# Mutational analysis of a minibinder against a CSD domain-containing protein

The target was a CSD domain-containing protein.

Target sequence: MPTGKVKFYDDEKGFGFISSDDGQEVFLHASALPAGAVVKAGSRLEFGIADGKRGAQALSVRVLEAPPSLVKLKRKSADDMAIIVEDLVKLLDGIGANLRRGKYPDRAHGAKIAAVLRRVADDLDA

Starting binder sequence: SKNYPPLSEETIARMWDVYYETEREFEEEMARMEAWFNAGEEEADEEDEGLNEWLDAQMRRIMARLIRMYFRRRLIRRLRAVAA

In silico complex, binder last:
Amino acid sequence: MPTGKVKFYDDEKGFGFISSDDGQEVFLHASALPAGAVVKAGSRLEFGIADGKRGAQALSVRVLEAPPSLVKLKRKSADDMAIIVEDLVKLLDGIGANLRRGKYPDRAHGAKIAAVLRRVADDLDA
Amino acid sequence: SKNYPPLSEETIARMWDVYYETEREFEEEMARMEAWFNAGEEEADEEDEGLNEWLDAQMRRIMARLIRMYFRRRLIRRLRAVAA
Repeated sequence: MPTGKVKFYDDEKGFGFISSDDGQEVFLHASALPAGAVVKAGSRLEFGIADGKRGAQALSVRVLEAPPSLVKLKRKSADDMAIIVEDLVKLLDGIGANLRRGKYPDRAHGAKIAAVLRRVADDLDA
Repeated sequence: SKNYPPLSEETIARMWDVYYETEREFEEEMARMEAWFNAGEEEADEEDEGLNEWLDAQMRRIMARLIRMYFRRRLIRRLRAVAA
């Protein structure tokens, strides 16, 4: 039977997608899951595949590896943005270190830095 | 404890259409970002290759994370709208 890993799963609406080990994408609906099953991004599954008009759908799913039960793997948008902000702090620290040596970024890199800063600002303002 | 009504074959087909469309849009945006970063390399000051290489790596990583976050959220939102 095919196996794969959950790409994402929306437990509120009961659907998701699986990346099968052979590279096929497979649609997952809650109705294919065993009763009481907990599924989230990263869960490994064994499943049957039914062909649909535009893509495959999972059947008779079995959970092979439970995700770590001690940690909620549901990522929040703030967690994603926190990682980006941490990277931005590192970028700015490097720029600051070079400015203290009297060294500005060249014009091409200055434009790229500005674009990055504007994009982060836009995402925070959204 | 949640009750998930079955999705029709037509709804699932629409969800696949949204999945493929959103994946194509993501790949196109990633390609545009890479092209934009590559286009400026000929004008860069070669004497600061170490700093420029490090800056470029950091900026690409930040932009890639932003693009991935945006398109993942977009995909989930569009799929939920189809499944509603």

All structures and outcomes below were predicted computationally, and none was verified by experiment.

## Variant 1

Three binder mutations were combined: Ala13 to Asp, Leu66 to Asn and Ile76 to Arg. Ala13, in helix 1, had rested against target Arg54. In helix 2, Leu66 had contacted target Ile84, Arg119 and Asp123, and Ile76 had met target Phe8.

Predicted binding strength was far lower than for the starting design, which remained the parent sequence. The binder could not be placed reliably, leaving its new contacts unknown. Polar groups at two hydrophobic contacts may have been costly, but no mutation was tested alone.

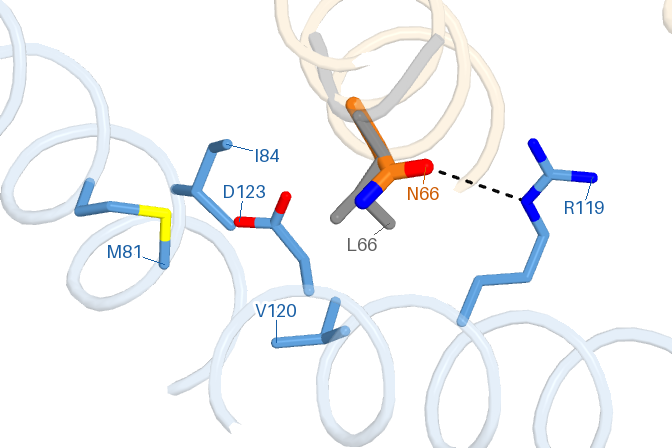
Binder Leu66 to Asn (old side chain gray, new orange) is shown with target residues in blue, including Ile84, Arg119 and Asp123. Only one of the repeated predictions is pictured each time, with dashes for its possible hydrogen bonds; the text follows the consensus of the predictions, so the two can differ.

## Variant 2

The binder received Leu7 to Asp in its N-terminal loop, with Leu55 to Tyr and Gln58 to Arg in helix 2. Leu7 had touched target Phe27 and His29, Leu55 target Ile95 and His109, and Gln58 target Leu91.

Relative to the parent sequence, modelled binding deteriorated, and the variant was dropped. No dependable arrangement of the complex emerged. Aspartate would be a poor substitute for leucine against an aromatic surface, although either of the other mutations could have contributed.

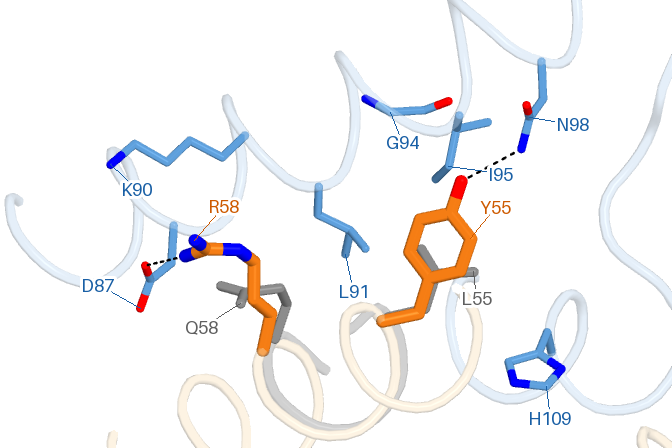
Binder Leu55 to Tyr and Gln58 to Arg are shown with target Leu91, Ile95 and His109.

## Variant 3

This binder carried Glu29 to Asp in helix 1, and Leu51 to Met and Leu55 to Met in helix 2. Glu29 had grazed target Arg119, Leu51 had lain against target Asn98, and Leu55 against target Ile95 and His109.

The calculation suggested essentially unchanged binding, so the parent sequence stayed. Asp29 formed a salt bridge with target Arg119, Met51 only brushed target Asn98, and Met55 shifted to target Leu91 and Ile113. Binder Arg65 lost its salt bridge to target Asp87, so gains and losses may have cancelled.

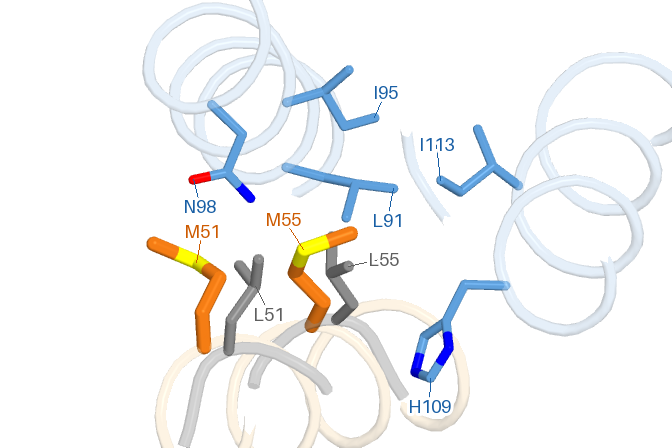
Binder Leu51 to Met and Leu55 to Met are shown with target Leu91, Asn98 and Ile113.

## Variant 4

The sole mutation was Ala83 to Leu, near the end of binder helix 2, where alanine had contacted target Phe15.

In this variant, the predicted interaction was greatly strengthened, and it became the parent sequence. Leu83 still lay against target Phe15, and its larger nonpolar side chain probably covered the ring more fully. Elsewhere, binder Trp16 gained a hydrogen bond to the backbone of target Ala56, while binder Pro5 lost its backbone hydrogen bond to target His29.

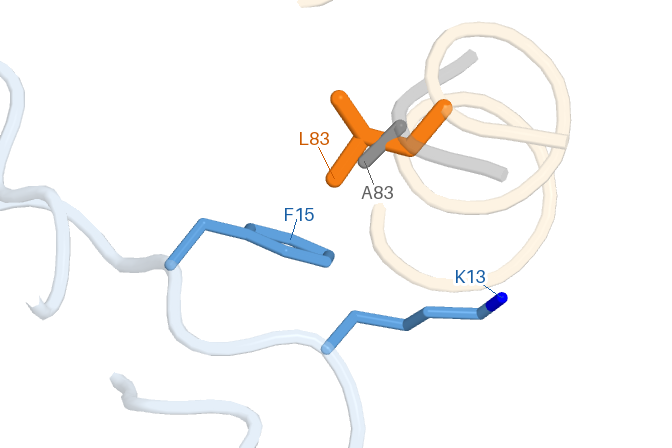
Binder Ala83 to Leu is shown with target Lys13 and Phe15.

## Variant 5

Binder mutations Pro5 to Trp, Asp56 to Thr and Met59 to Tyr came together. Pro5, in the N-terminal loop, had skimmed target His29. In helix 2, Asp56 had lightly touched target His109 and Lys112, while Met59 had nestled among target Leu91, Lys112, Ile113 and Val116.

Carrying these mutations, the design was expected to be a weaker binder than the parent sequence and was not kept. Trp5 made only marginal contact, and Thr56 hydrogen-bonded to target His109. Tyr59 met target His109, Lys112 and Ile113 but lost target Leu91 and Val116. Its rigid ring may have fitted this hydrophobic site poorly, though its effect was not isolated.

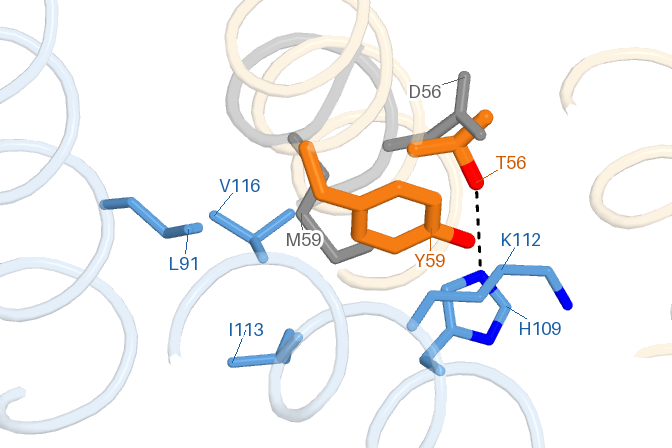
Binder Met59 to Tyr and Asp56 to Thr are shown with target Leu91, His109, Lys112, Ile113 and Val116.

## Variant 6

Ile67 to Val altered a residue of binder helix 2 that had only just reached target Arg119.

Computed binding strength was lower than for the parent sequence, which was retained. Val67 made the same glancing contact, so the contacts did not explain the result.

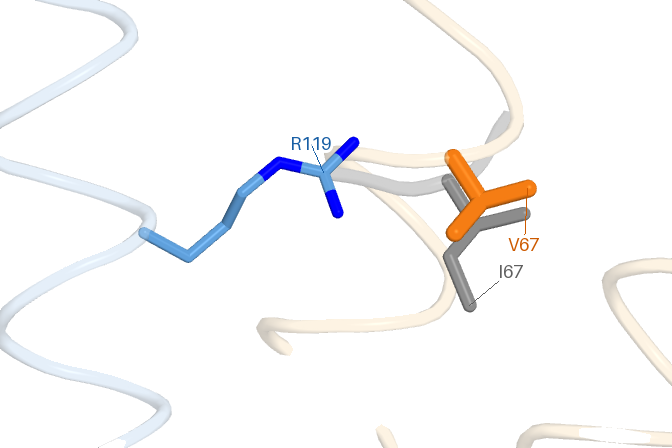
Binder Ile67 to Val is shown with target Arg119.

## Variant 7

Met63 to Val replaced a side chain of binder helix 2 that had pressed against target Val116.

Predicted binding deteriorated relative to the parent sequence, and the mutation was discarded. Val63 scarcely reached target Val116 and Arg119, although binder Asp56 gained a hydrogen bond to target His109. The short, β-branched valine probably could not span the gap that methionine had filled.

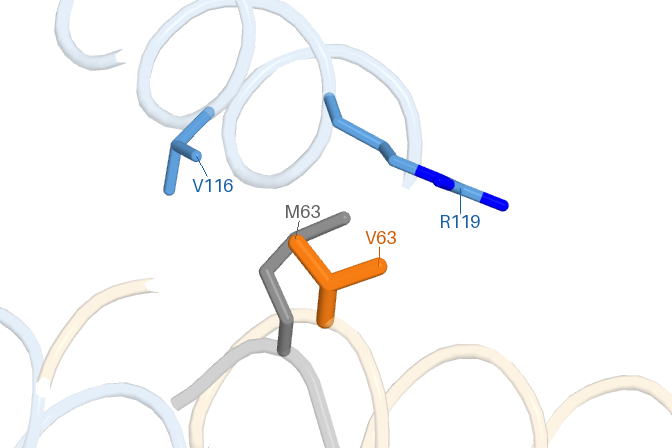
Binder Met63 to Val is shown with target Val116 and Arg119.

## Variant 8

The binder took Leu7 to Gln in the N-terminal loop, plus Arg73 to Lys and Arg80 to Tyr in helix 2. Leu7 had contacted target Phe27 and His29, and Arg73 had grazed target Ser77. Arg80 had formed salt bridges with target Asp10 and Glu12 while lying against target Lys13 and Phe15.

Modelling suggested much poorer binding, and the parent sequence stood. Gln7 lost target Phe27, whereas Lys73 kept its faint contact. Tyr80 hydrogen-bonded to target Asp10 but could not make the salt bridges. Lost charge pairing and reduced loop packing were both plausible causes.

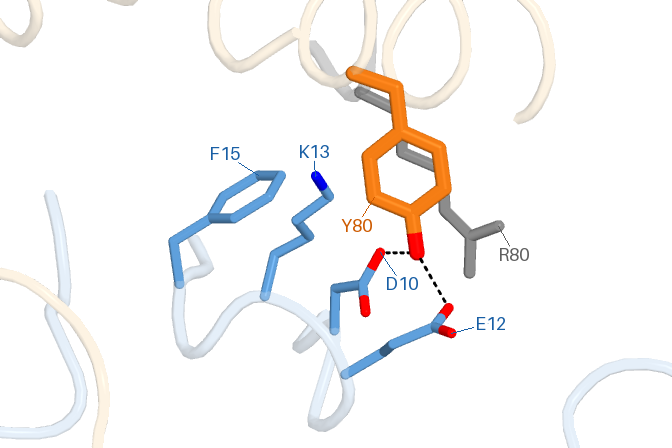
Binder Arg80 to Tyr is shown with target Asp10, Glu12, Lys13 and Phe15.

## Variant 9

Glu28 to Ala and Trp36 to Phe in binder helix 1 accompanied Leu75 to Val in helix 2. Glu28 had made no persistent target contact, Trp36 had rested on target Lys112 and Ala115, and Leu75 on target Phe8.

In this variant, the modelled interaction was strengthened, and all three mutations entered the parent sequence. Phe36 kept both partners and added target Ala111, Val75 stayed on target Phe8, and Ala28 remained unengaged. Binder Tyr19 also reached target Phe8, while some contacts along helix 2 lapsed. The smaller side chains may have allowed a closer fit, but none could be credited individually.

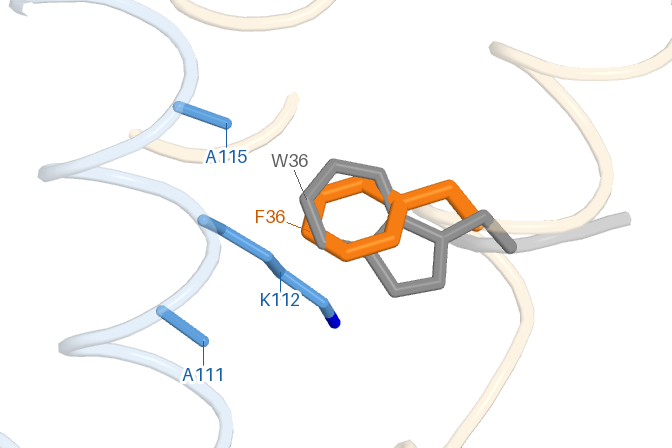
Binder Trp36 to Phe is shown with target Ala111, Lys112 and Ala115.

## Variant 10

Asn38 to Ala changed a position in binder helix 1 that had no lasting contact with the target.

With this mutation, the binder was predicted to be about as strong as the parent sequence, which was kept. Ala38 did not engage the target either, consistent with a position outside the interface.

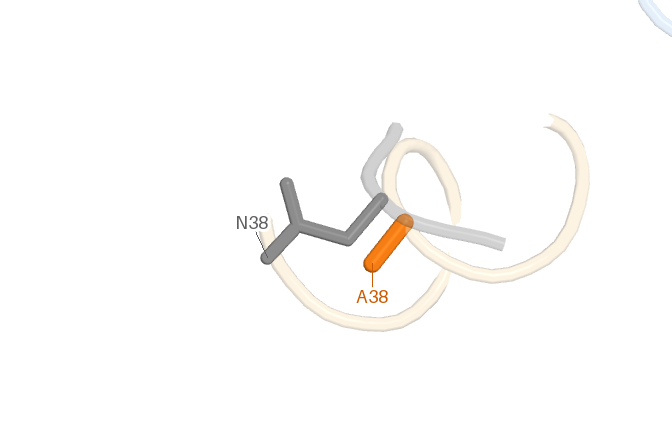
Binder Asn38 to Ala is shown, with no target residue near enough to draw.

## Variant 11

The binder mutations were Glu29 to Tyr, Leu51 to Ser and Leu83 to Trp. In the current parent sequence, Glu29 had formed a salt bridge with target Arg119, Leu51 had touched target Asn98, and Leu83 target Phe15.

Predicted binding strength was far below that of the parent sequence, and the variant was rejected. Tyr29 and Ser51 hydrogen-bonded to target Arg119 and Asn98, respectively, and Trp83 contacted target Lys13 and Phe15. Binder Tyr20 lost its hydrogen bond to the backbone of target Arg54. The missing salt bridge, reduced packing by serine or excess bulk from tryptophan could each have contributed.

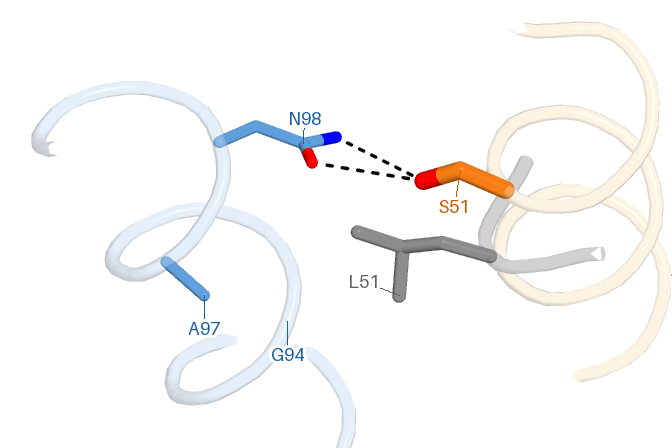
Binder Leu51 to Ser is shown with target Gly94, Ala97 and Asn98.

## Variant 12

Asn38 to Ala recurred in the binder, now with Leu51 to Phe and Met59 to Leu. Asn38 had lacked a stable partner, Leu51 had met target Asn98, and Met59 had sat among target Leu91, Lys112, Ile113 and Val116.

Computed binding persisted essentially unchanged, and the parent sequence was retained. Ala38 stayed unengaged, Phe51 added target Gly94, and Leu59 kept all of methionine's partners. Unlike the earlier tyrosine, an aliphatic side chain appeared able to fill this site equivalently.

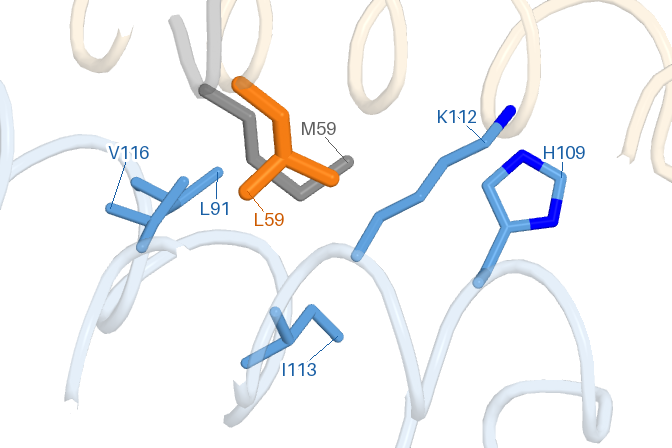
Binder Met59 to Leu is shown with target Leu91, Lys112, Ile113 and Val116.

## Variant 13

Met69 to Arg was made alone in binder helix 2, where methionine had contacted target Asp80 and Ile84.

The prediction suggested about the same binding, and the mutation was not carried forward. Arg69 hydrogen-bonded to the backbone and side chain of target Ser77, touched target Met81 and formed a salt bridge with target Asp123. The loss of the original packing and the cost of desolvating a charge may have offset these bonds.

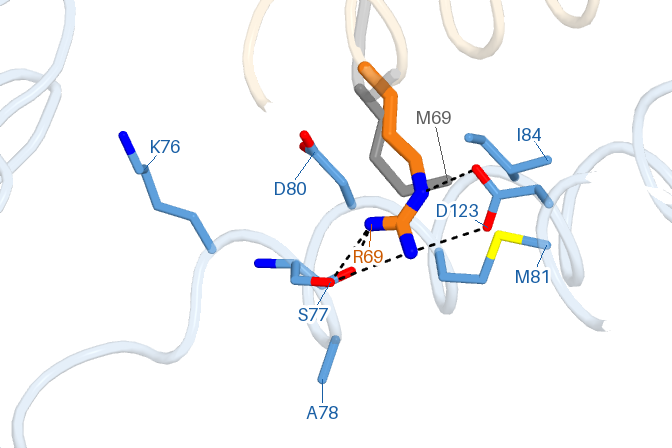
Binder Met69 to Arg is shown with target Ser77, Asp80, Met81, Ile84 and Asp123.

## Variant 14

Binder Leu51 to Phe was examined by itself. The leucine, early in helix 2, had leaned on target Asn98.

In this variant, the predicted interaction was preserved, and the parent sequence stayed. Phe51 spread across target Gly94, Ile95 and Asn98, and binder Trp54 and Leu55 picked up target Gly94 and Leu91, respectively. The broader contact brought no evident benefit, perhaps because leucine already supplied enough nonpolar surface.

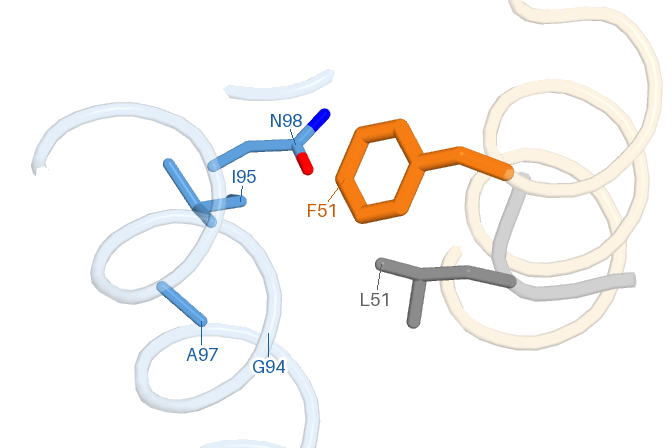
Binder Leu51 to Phe is shown with target Gly94, Ile95, Ala97 and Asn98.

## Variant 15

Arg80 to Met replaced the binder residue that had formed salt bridges with target Asp10 and Glu12 and touched target Phe15.

Carrying this mutation, the binder was expected to be weaker than the parent sequence and was set aside. Met80 lay against target Lys13 and Phe15 but offered no charge to the acidic pair. In agreement with the variant containing Tyr80, this implied that packing could not replace a positive charge here.

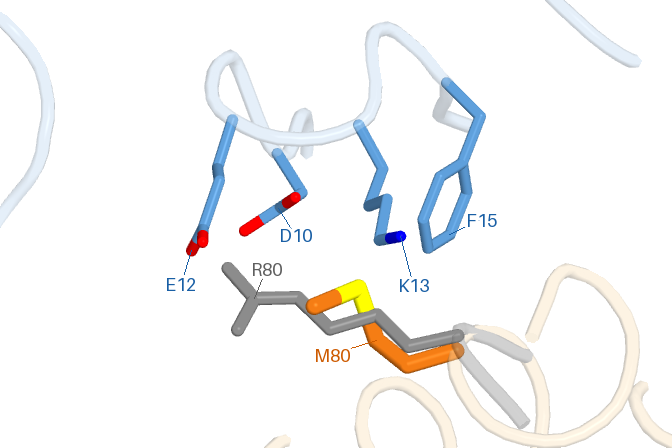
Binder Arg80 to Met is shown with target Asp10, Glu12, Lys13 and Phe15.

## Variant 16

The binder combined Thr22 to Ala in helix 1 with Met69 to Arg and Ala81 to Arg in helix 2. Of the original residues, only Met69 had consistently touched the target, at Asp80 and Ile84.

Modelled binding strength was roughly level with the parent sequence, which remained in place. Ala22 and Arg81 found no regular partners. Arg69 again engaged target Ser77, Met81 and Asp123, apparently an even exchange for methionine's packing.

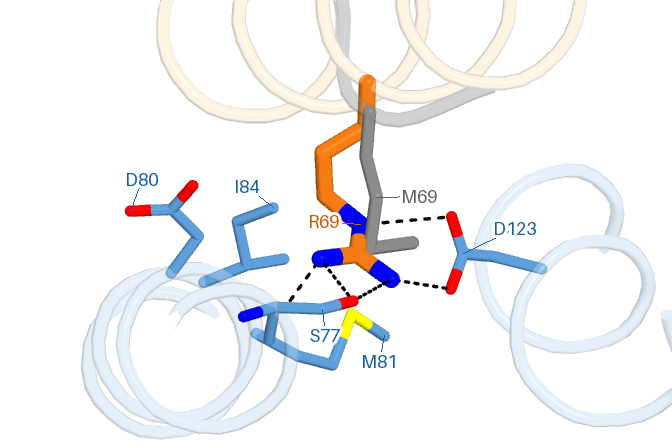
Binder Met69 to Arg is shown with target Ser77, Asp80, Met81, Ile84 and Asp123.

## Variant 17

Phe37 to Leu in binder helix 1 joined Leu51 to Phe and Met69 to Arg. Phe37 had engaged target Lys112 through packing and a backbone hydrogen bond. Leu51 had touched target Asn98, and Met69 target Asp80 and Ile84.

Relative to the parent sequence, predicted binding was essentially unchanged, and the variant was not adopted. Leu37 retained both interactions with target Lys112, suggesting that the ring was dispensable. Phe51 and Arg69 largely repeated their earlier contacts, with no sign of a combined benefit.

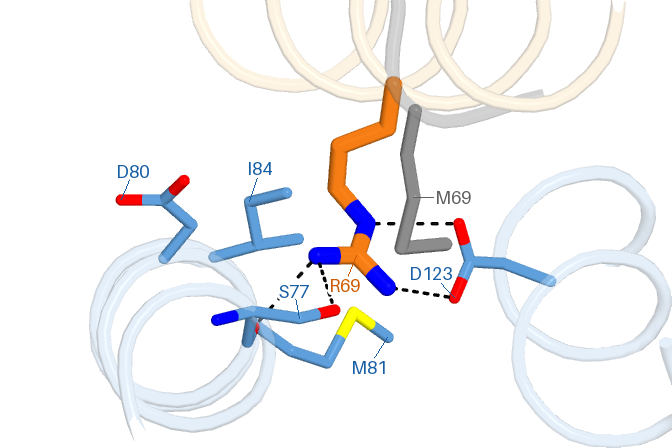
Binder Met69 to Arg is shown with target Ser77, Met81, Ile84 and Asp123.

## Final design and target preferences

Variant 9 was the best design overall and was predicted to bind far better than the starting sequence. It carried Glu28 to Ala, Trp36 to Phe, Leu75 to Val and Ala83 to Leu, and its interface was modelled with confidence.

Final binder sequence: SKNYPPLSEETIARMWDVYYETEREFEAEMARMEAFFNAGEEEADEEDEGLNEWLDAQMRRIMARLIRMYFRRRVIRRLRAVLA

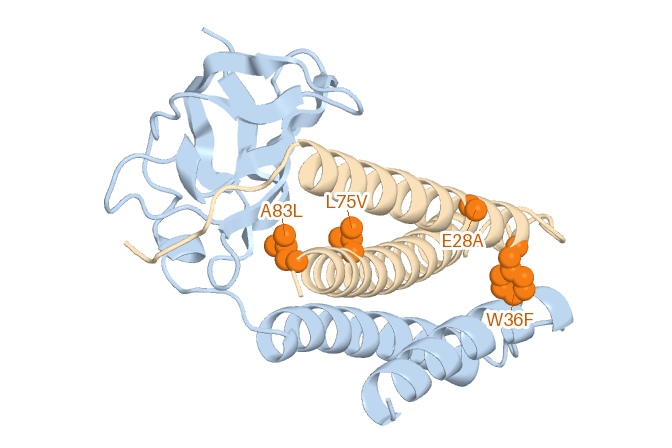
The final complex is shown with the target pale blue, the binder pale orange and the side chains that differ from the start as orange spheres.

The predictions favored nonpolar cover for the aromatic residues on the target's strands. The clearest case was binder Leu83 on target Phe15. Binder Leu7, Trp16, Tyr19, Val75, Ile76 and Leu79 extended this cover over target Phe8, Phe17 and Phe27. Alongside it, a positive charge was favored at binder position 80, facing target Asp10 and Glu12.

Against the target's helices, the favored binder had methionine or leucine at 59, the reach of methionine at 63 and isoleucine rather than valine at 67. Support for binder Phe36 and Leu66, as for Leu7 and Ile76, came only from combined mutations.

The predictions argued against removing the charge at binder position 80 or placing valine at 63 or 67. Less certainly, they disfavored polar residues at 7, 51, 66 and 76, tyrosine at 59 and tryptophan at 83. Binder Phe51 and Arg69 were tolerated, but their added contacts did not raise predicted affinity.